Editing a minibinder against a DUF4365 domain-containing protein

The target is a DUF4365 domain-containing protein from Betaproteobacteria.

Target sequence: MSALSKSQSHGRIGEAAVYAKCWMHGIPAYSTGGLRANFAGSDIIVETVELRTKLWVQVKTGAPILKGYVYLTQCAGDNDLAIDKFTADFIVFVNIDVRIAKTHTHDGSLDFRNLSFYVVPGIAANRIYRTALEGWAAKPKRDGGRRKLSNMAVHVASERMEEYRDAWALLKSVSGAGR

Starting binder sequence: EDFNEDAFEVLRDFYRFAKRNGVKEALNSPEWQRRLRRFARRHGLTKEQLADAVLGILVFVEFYGDGDDDDFDDDFVEFFLDLFIEKYMDDDDD

A model of the two together, with the target as the first chain:
């Protein structure tokens, strides 16, 4: 078993967990990977409570490298400073808490208590991501050179994300930002 | 002597060991357990702080480390160290 297989499994776990959470809250959800190839950039389609509007939802899954931080996504490079990173109506950031002991399941598998969910409107997600990335890019390297941004696992302090923690209700409302 | 420089070297070497040998062997390496405990003692790190540093590097290996790009690895270790310092050594960024 390679680390790449575990990484792919964690992404699928995050998507499956968001699907389950949506249905648990009465929010119909559909996988874009099983529907159409032209649903680029979106992992899940969610119908609003009104059932007249579809929302495009991306899911980003990872583990925070330090307690008190929320992992967002990996930076693709300098272009992420210039354009919006996320194109979906909402992004759900799924954080796997590897610091929680495996005592929550008998077989040591992950369960929902190992996962934290942050439901974020796309406009807010792009603002939070860009602010974090700009802050990192502005810090000098140890040798005074410019920082490389490619593949950086962008994190923000958990306080910045608290209002979005388990904010599934945002997917039920009709809003201009969510549409 | 200087925390930033020493921590960078220790954590970079630990990352490289864990990447080459796997997370399980890195956690169970008696040599690395001794080296990491000495590192913590040199700088007055608590057991919790050392655990955070160790776990952060292992998360890097497990979730974000790939390829054979030493420059990326060094940049990521520097990134992690910046977060660690911000959390435990610099309250002004709140």
């Amino acid at each position: 078993m390679s680390a790449l297989s575990k990484s792919q499994s964690h992404g699928r776990i995050g998507e499956a967990a968001v699907y389950a959470k949506c249905w648990m809250h009465g929010i119909p959800a559909y996988s874009t990977g099983g529907l159409r190839a032209n649903f680029a950039g979106s992992d899940i389609i969610v119908e609003t409570v009104e059932l007249r509007t579809k929302l495009w939802v991306q899911v980003k899954t990872g583990a925070p490298i330090l307690k008190g931080y929320v992992y967002l996504t990996q930076c693709a490079g300098d272009n992420d400073l210039a354009i919006d990173k996320f194109t979906a109506d909402f992004i759900v950031f799924v954080n796997i808490d590897v610091r929680i002991a495996k005592t929550h399941t008998h077989d040591g598998s992950l369960d929902f208590r190992n996962l934290s969910f942050y439901v974020v409107p796309g406009i807010a997600a792009n603002r939070i991501y860009r602010t974090a990335l700009e802050g990192w890019a502005a810090k000098p390297k140890r040798d005074g050179g410019r920082r490389k941004l490619s593949n950086m696992a962008v994190h923000v302090a958990s306080e910045r994300m608290e209002e979005y923690r388990d904010a599934w209700a945002l997917l039920k409302s009709v809003s201009g930002a969510g549409r | 002597e200087d925390f930033n420089e020493d921590a960078f070297e220790v954590l970079r070497d630990f990352y490289r060991f864990a990447k080459r040998n796997g997370v399980k062997e890195a956690l169970n390496s008696p040599e690395w357990q001794r080296r990491l405990r000495r590192f913590a003692r040199r700088h007055g790190l608590t057991k919790e702080q050392l655990a955070d540093a160790v776990l952060g590097i292992l998360v890097f290996v497990e979730f974000y480390g790939d390829g054979d790009d030493d420059d990326f690895d060094d940049d990521f270790v520097e990134f992690f160290l910046d977060l660690f310092i911000e959390k435990y050594m610099d309250d002004d960024d709140d």

Every structure here, and every verdict on binding, comes from a computed prediction rather than a measurement.

The first candidate, p.Glu5Asp/p.Asp82Tyr, ties with the starting design in silico. In the binder's helix 1, the shorter Asp5 keeps the salt bridge to target Arg142. In helix 5, Tyr82 gives up the aspartate's salt bridge to target Arg147 and lies against target Trp136 and Lys139. Trading a charge pair for an aromatic surface brings no net gain in this combination, and neither edit is kept.

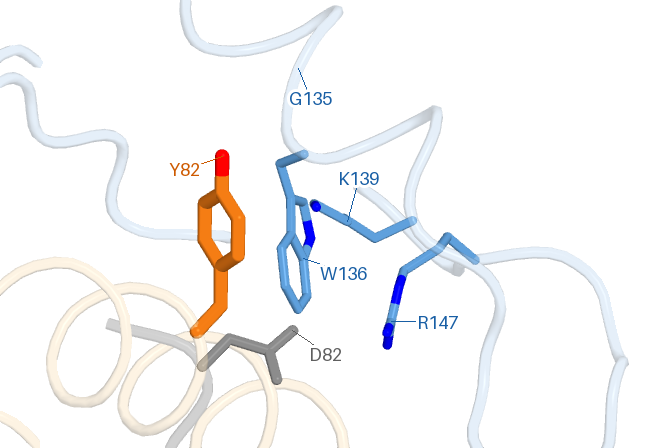
The p.Asp82Tyr edit, old side chain in gray and new in orange, with target Gly135, Trp136, Lys139 and Arg147 in blue. Only one of the repeated predictions is pictured each time, with dashes for its possible hydrogen bonds; the text goes by what most predictions agree on, which may be fewer bonds.

With p.Val59Thr, performance in silico is again unchanged. Threonine has nearly the shape of valine, and from helix 4 it touches the same target residues, Ala63 and Ile65. The site appears to tolerate a hydroxyl without rewarding it, and valine stays.

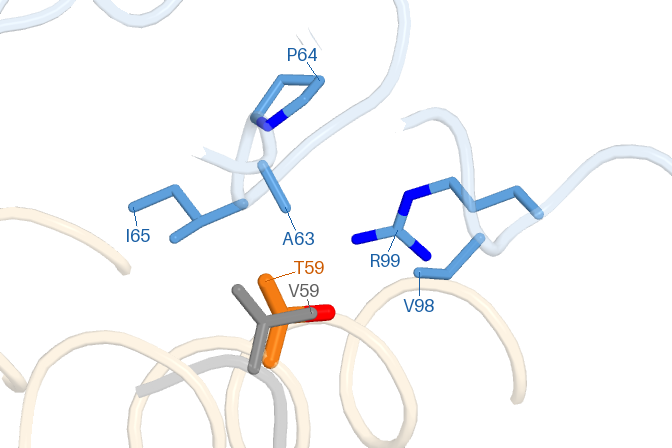
The p.Val59Thr edit among target Ala63, Pro64, Ile65, Val98 and Arg99.

Also in helix 4, p.Asp52Glu/p.Leu55Asp draws level with the start. Binder Asp52 rests on target Leu66 and pairs with Arg99, whereas Glu52 only grazes the Ile65 to Lys67 stretch. At binder position 55, a leucine lying against target Val98 and Arg99 becomes an aspartate that hydrogen bonds to the backbone of Ile100 and Ala101. A gain at one site may offset a loss at the other, but the edits are not separated, and both are dropped.

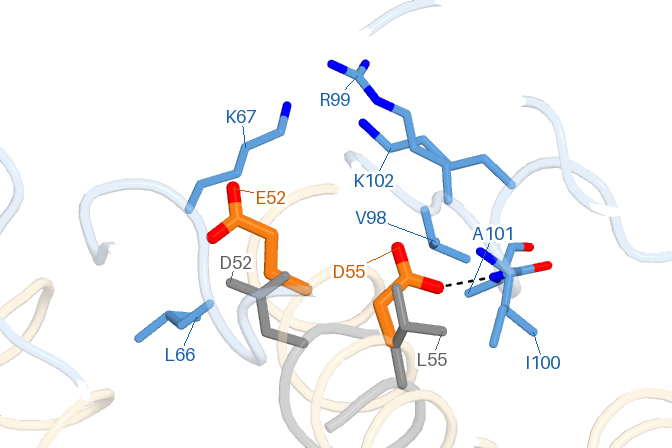
The p.Asp52Glu/p.Leu55Asp edits with target Leu66, Lys67 and Val98 through Lys102.

The helix 5 pair p.Phe72Ala/p.Asp82Asn makes no appreciable difference and is set aside. Alanine cannot reach target Asn151 as the phenyl ring does. Binder Asn82 stays against target Trp136 and exchanges the Arg147 salt bridge for a hydrogen bond to Lys139. Neither the ring at 72 nor the charge at 82 seems essential here.

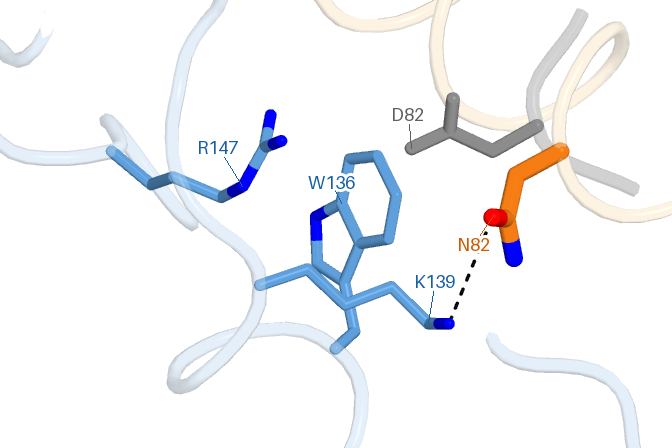
The p.Asp82Asn edit beside target Trp136, Lys139 and Arg147.

On its own, p.Glu5Asp matches the start, which remains the best design so far. Either acid forms the salt bridge to target Arg142, presumably because the long, flexible arginine can absorb a difference of one methylene group.

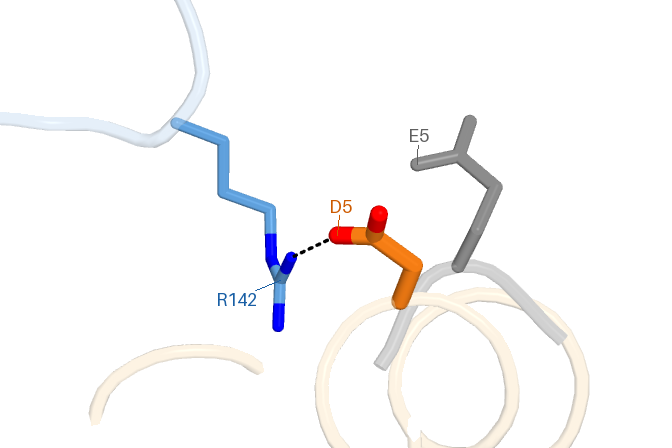
The p.Glu5Asp edit with target Arg142.

The candidate p.Tyr15Ile/p.Asp52Gln outperforms the start in silico, and both edits are carried forward. Binder position 15, in helix 1, makes no lasting contact with the target as either residue. Binder Gln52 replaces the contact with target Leu66 and the salt bridge to Arg99 with hydrogen bonds to Arg99 and the Lys67 backbone. An amide can both donate and accept hydrogen bonds, which suits a spot between two target loops. Still, Ile15 could act through the binder's own fold, so the credit belongs to the pair.

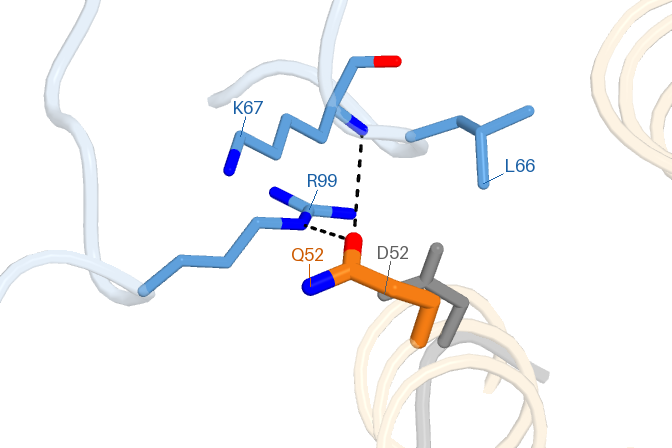
The p.Asp52Gln edit with target Leu66, Lys67 and Arg99.

Built on that design, p.Gln52Lys/p.Phe80Leu underperforms it by a wide margin and is discarded. The binder can no longer be placed reliably on the target, so only the old contacts offer clues. Lysine would bring a positive charge to where binder Gln52 hydrogen bonds with target Arg99, and leucine would shrink the helix 5 side chain covering target Ile65 and Leu66. Either could be responsible.

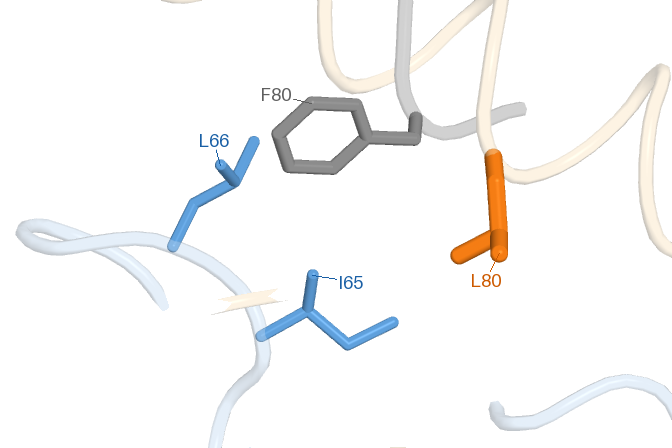
The p.Phe80Leu edit beside target Ile65 and Leu66.

The single edit p.Leu55Asn outperforms the best design so far in silico and is kept. Where the leucine leans on target Arg99, asparagine hydrogen bonds to the backbone of Val98 and Ile100. Binder Leu27, Leu58 and Val59 also gain contacts at Ile100 or Ala101 of that loop, while Val59 leaves target Ala63 and Ile65. The amide probably helps by satisfying exposed backbone groups and drawing the loop against its hydrophobic neighbors. Aspartate also reaches this backbone in the earlier tie, but its side chain can only accept hydrogen bonds, and it comes with a second edit.

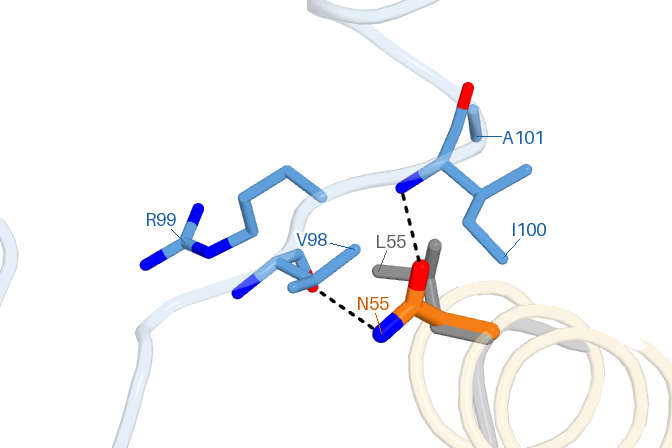
The p.Leu55Asn edit with target Val98, Arg99, Ile100 and Ala101.

In helix 2, p.Leu27Ala leaves performance where it is. Alanine still touches target Ala101 but loses Ile100, which picks up binder Val23 and Glu62 while parting from Val59. That reshuffling may make up for the smaller side chain. Leucine is retained.

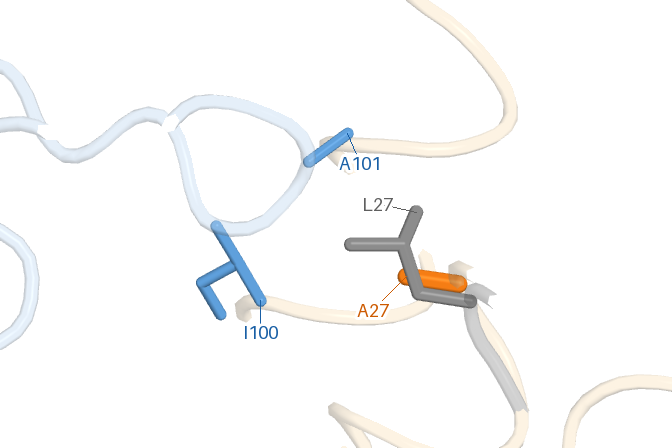
The p.Leu27Ala edit next to target Ile100 and Ala101.

Back in helix 5, p.Phe79Tyr/p.Asp82Trp outperforms the best design so far in silico and takes its place. Binder Tyr79 keeps the ring's contacts with target Ile65, Trp136 and Met152 and adds a hydrogen bond to the His155 backbone. Binder Asp82, by now paired with target Lys139, becomes a tryptophan spread across Gly135, Trp136 and Lys139. A buried hydroxyl with a partner and a broad indole surface are both plausible gains, though neither is tested alone.

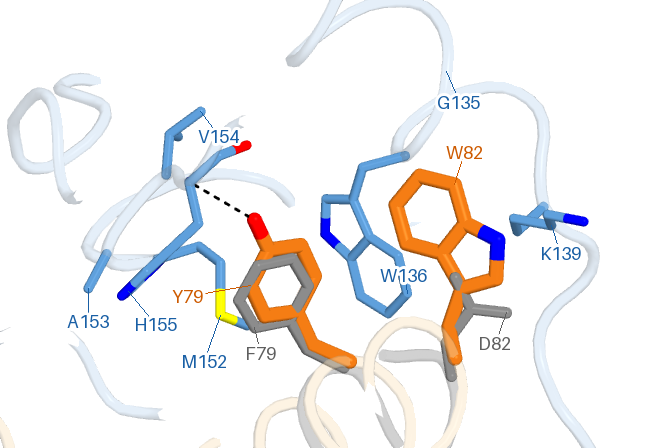
The p.Phe79Tyr/p.Asp82Trp edits with target Gly135, Trp136, Lys139 and Met152 through His155.

The combination p.Asn55Met/p.Tyr79Ile underperforms heavily and is not adopted. Binder Met55 loses the amide's backbone hydrogen bonds and merely brushes target Val98 and Arg99. Binder Ile79 touches target Trp136 and Arg147 but lets go of Ile65, Met152 and the His155 backbone. Both edits remove a polar anchor, which suggests that hydrophobic bulk alone is a poor substitute at one or both sites.

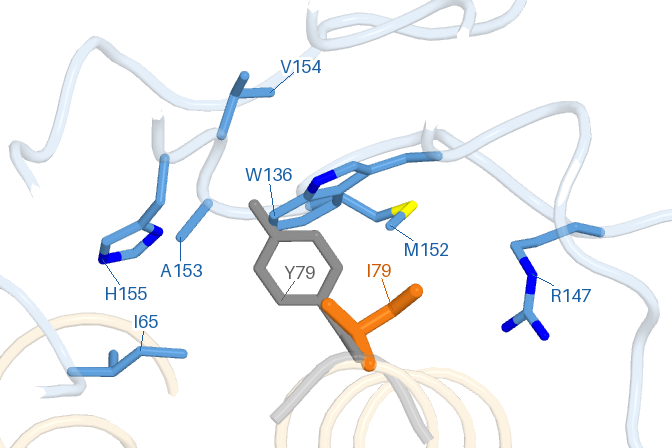
The p.Tyr79Ile edit among target Ile65, Trp136, Arg147 and Met152 through His155.

With p.Glu62Lys/p.Glu86Ala, the binder underperforms severely in silico, so both glutamates stay. The prediction finds no trustworthy arrangement of the complex. Before the edits, binder Glu62 in helix 4 forms a salt bridge with target Lys6, while binder Glu86 in helix 5 only skims target Tyr69. Setting lysine against lysine is the likelier culprit, but that is an inference from the earlier structure.

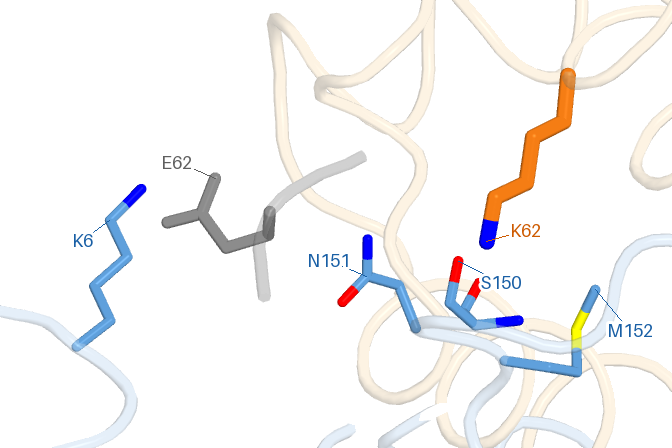
The p.Glu62Lys edit, overlaid on the earlier design's pose, with target Lys6, Ser150, Asn151 and Met152.

Next, p.Phe8Leu/p.Phe84Leu underperforms the best design so far and is dropped. In helix 1, binder Phe8 lies against target Arg142, the kind of partner an aromatic face suits, and leucine loses that contact. In helix 5, Leu84 still meets target Leu66. This points toward position 8, although binder Gln52 also loses its hydrogen bond to target Lys67 and the two edits cannot be disentangled.

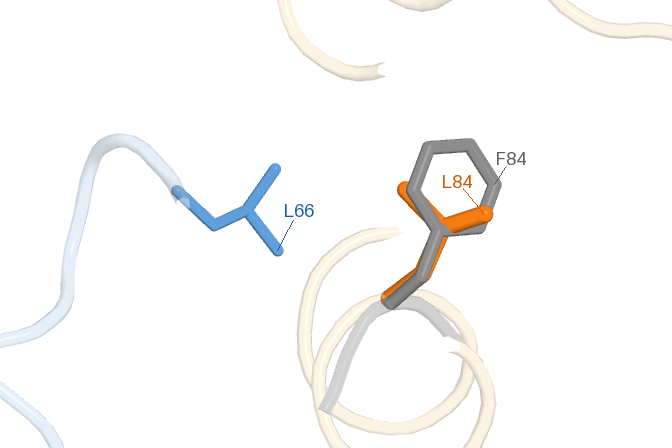
The p.Phe84Leu edit beside target Leu66.

The candidate p.Glu5Arg/p.Phe63Asn falls far short in silico and is rejected. Arginine at binder position 5 removes the salt bridge to target Arg142. In helix 4, the Phe63 ring sits against target Lys6, His10 and Val98, a surface the small, polar asparagine hardly reaches. The whole binder shifts, bringing its Arg12 close to the like charge of target Arg142 and breaking hydrogen bonds to the target backbone at Lys67 and Val98. Lost charge pairing and lost packing may both contribute.

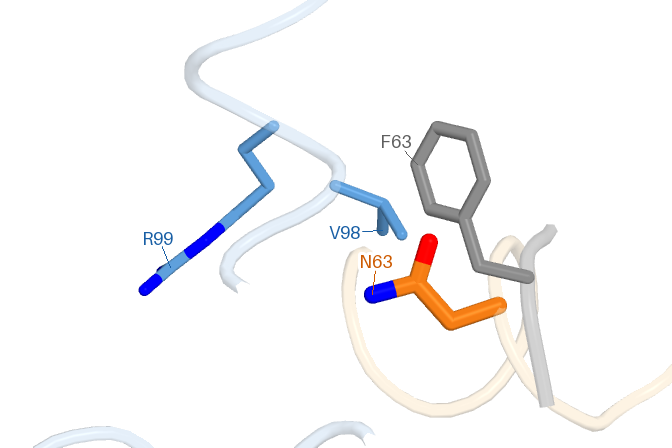
The p.Phe63Asn edit, with the old binder superposed on the new pose, near target Val98 and Arg99.

For p.Glu5Asp/p.Gln52Asp the result is a tie, and the best design so far stands. Binder Asp5 again holds target Arg142, while Asp52 swaps the hydrogen bond to the target's Lys67 backbone for a salt bridge to Arg99. The two options at position 52 look about equivalent in this setting, a further reason not to credit glutamine alone for the earlier gain.

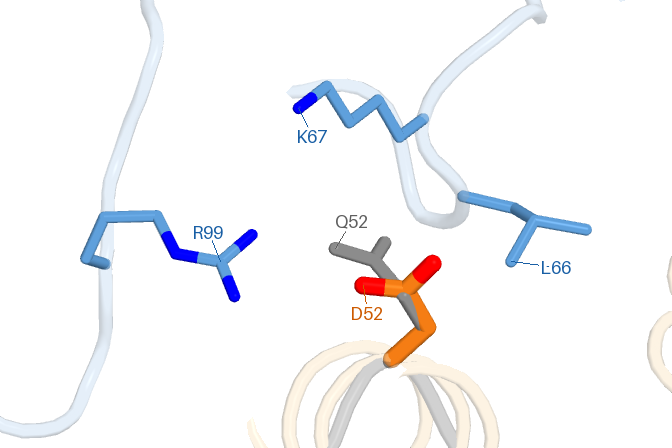
The p.Gln52Asp edit with target Leu66, Lys67 and Arg99.

The pair p.Tyr64Ala/p.Tyr79Phe underperforms sharply in silico and is not kept. Binder Tyr64, in helix 4, hydrogen bonds to the backbone of target Ala63 and nestles against Ile65, Tyr71 and Ala153, and alanine does none of this. Binder Phe79 preserves the ring contacts but loses the hydrogen bond to target His155. Since earlier designs manage with Phe79, the loss of Tyr64 probably accounts for more of the drop.

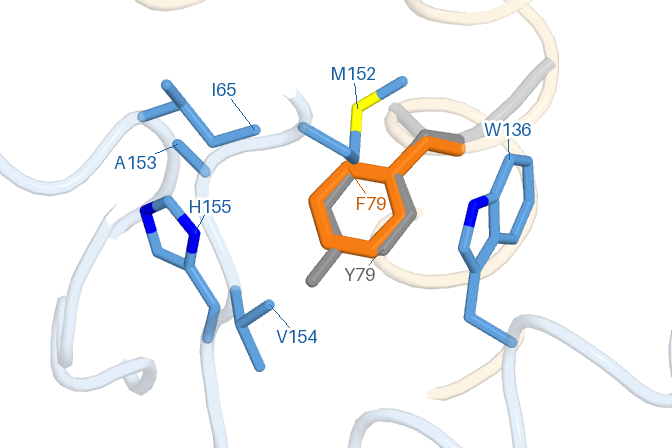
The p.Tyr79Phe edit among target Ile65, Trp136 and Met152 through His155.

The best design overall carries p.Tyr15Ile/p.Asp52Gln/p.Leu55Asn/p.Phe79Tyr/p.Asp82Trp. It far outperforms the start in silico, and its interface is predicted with confidence.

Final binder sequence: EDFNEDAFEVLRDFIRFAKRNGVKEALNSPEWQRRLRRFARRHGLTKEQLAQAVNGILVFVEFYGDGDDDDFDDDFVEYFLWLFIEKYMDDDDD

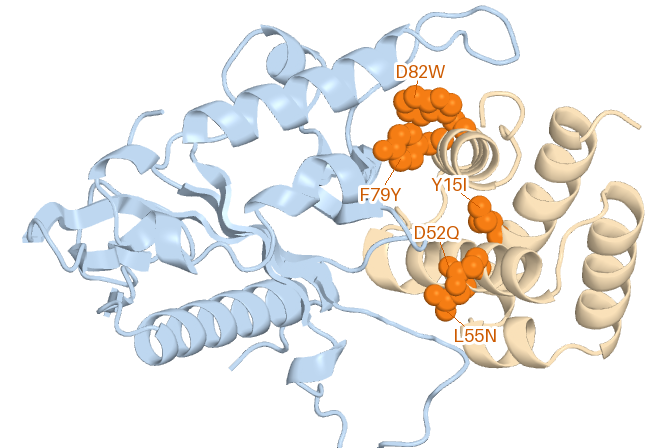
The whole final complex, target in pale blue and binder in pale orange, with side chains that differ from the start as orange spheres.

The predictions favor a binder whose helices 4 and 5 cover the target's hydrophobic loop residues while hydrogen bonding to the nearby backbone. Binder Tyr64 and Tyr79 do both, with their rings on target Ile65 and bonds to Ala63 and His155, respectively. Around them, the favored design has large aromatics: Phe63 against target His10 and Val98, Phe80 over Ile65 and Leu66, and Trp82 on Trp136. The evidence for these comes from paired edits. The one isolated gain is binder Asn55, a small amide that engages the target backbone at Val98 and Ile100.

Toward the edges, the predictions favor acids facing the target's basic residues, with Glu62 at target Lys6 and either Glu5 or Asp5 at target Arg142, alongside the ring of binder Phe8. Binder position 52 accepts glutamine or aspartate, and positions 27, 59 and 72 tolerate the substitutions tried. The changes to avoid, each seen only with a second edit, are positive charges at binder positions 5, 52 and 62, a hydrophobic replacement for Asn55, and loss of the rings at 8, 63, 64, 79 and 80.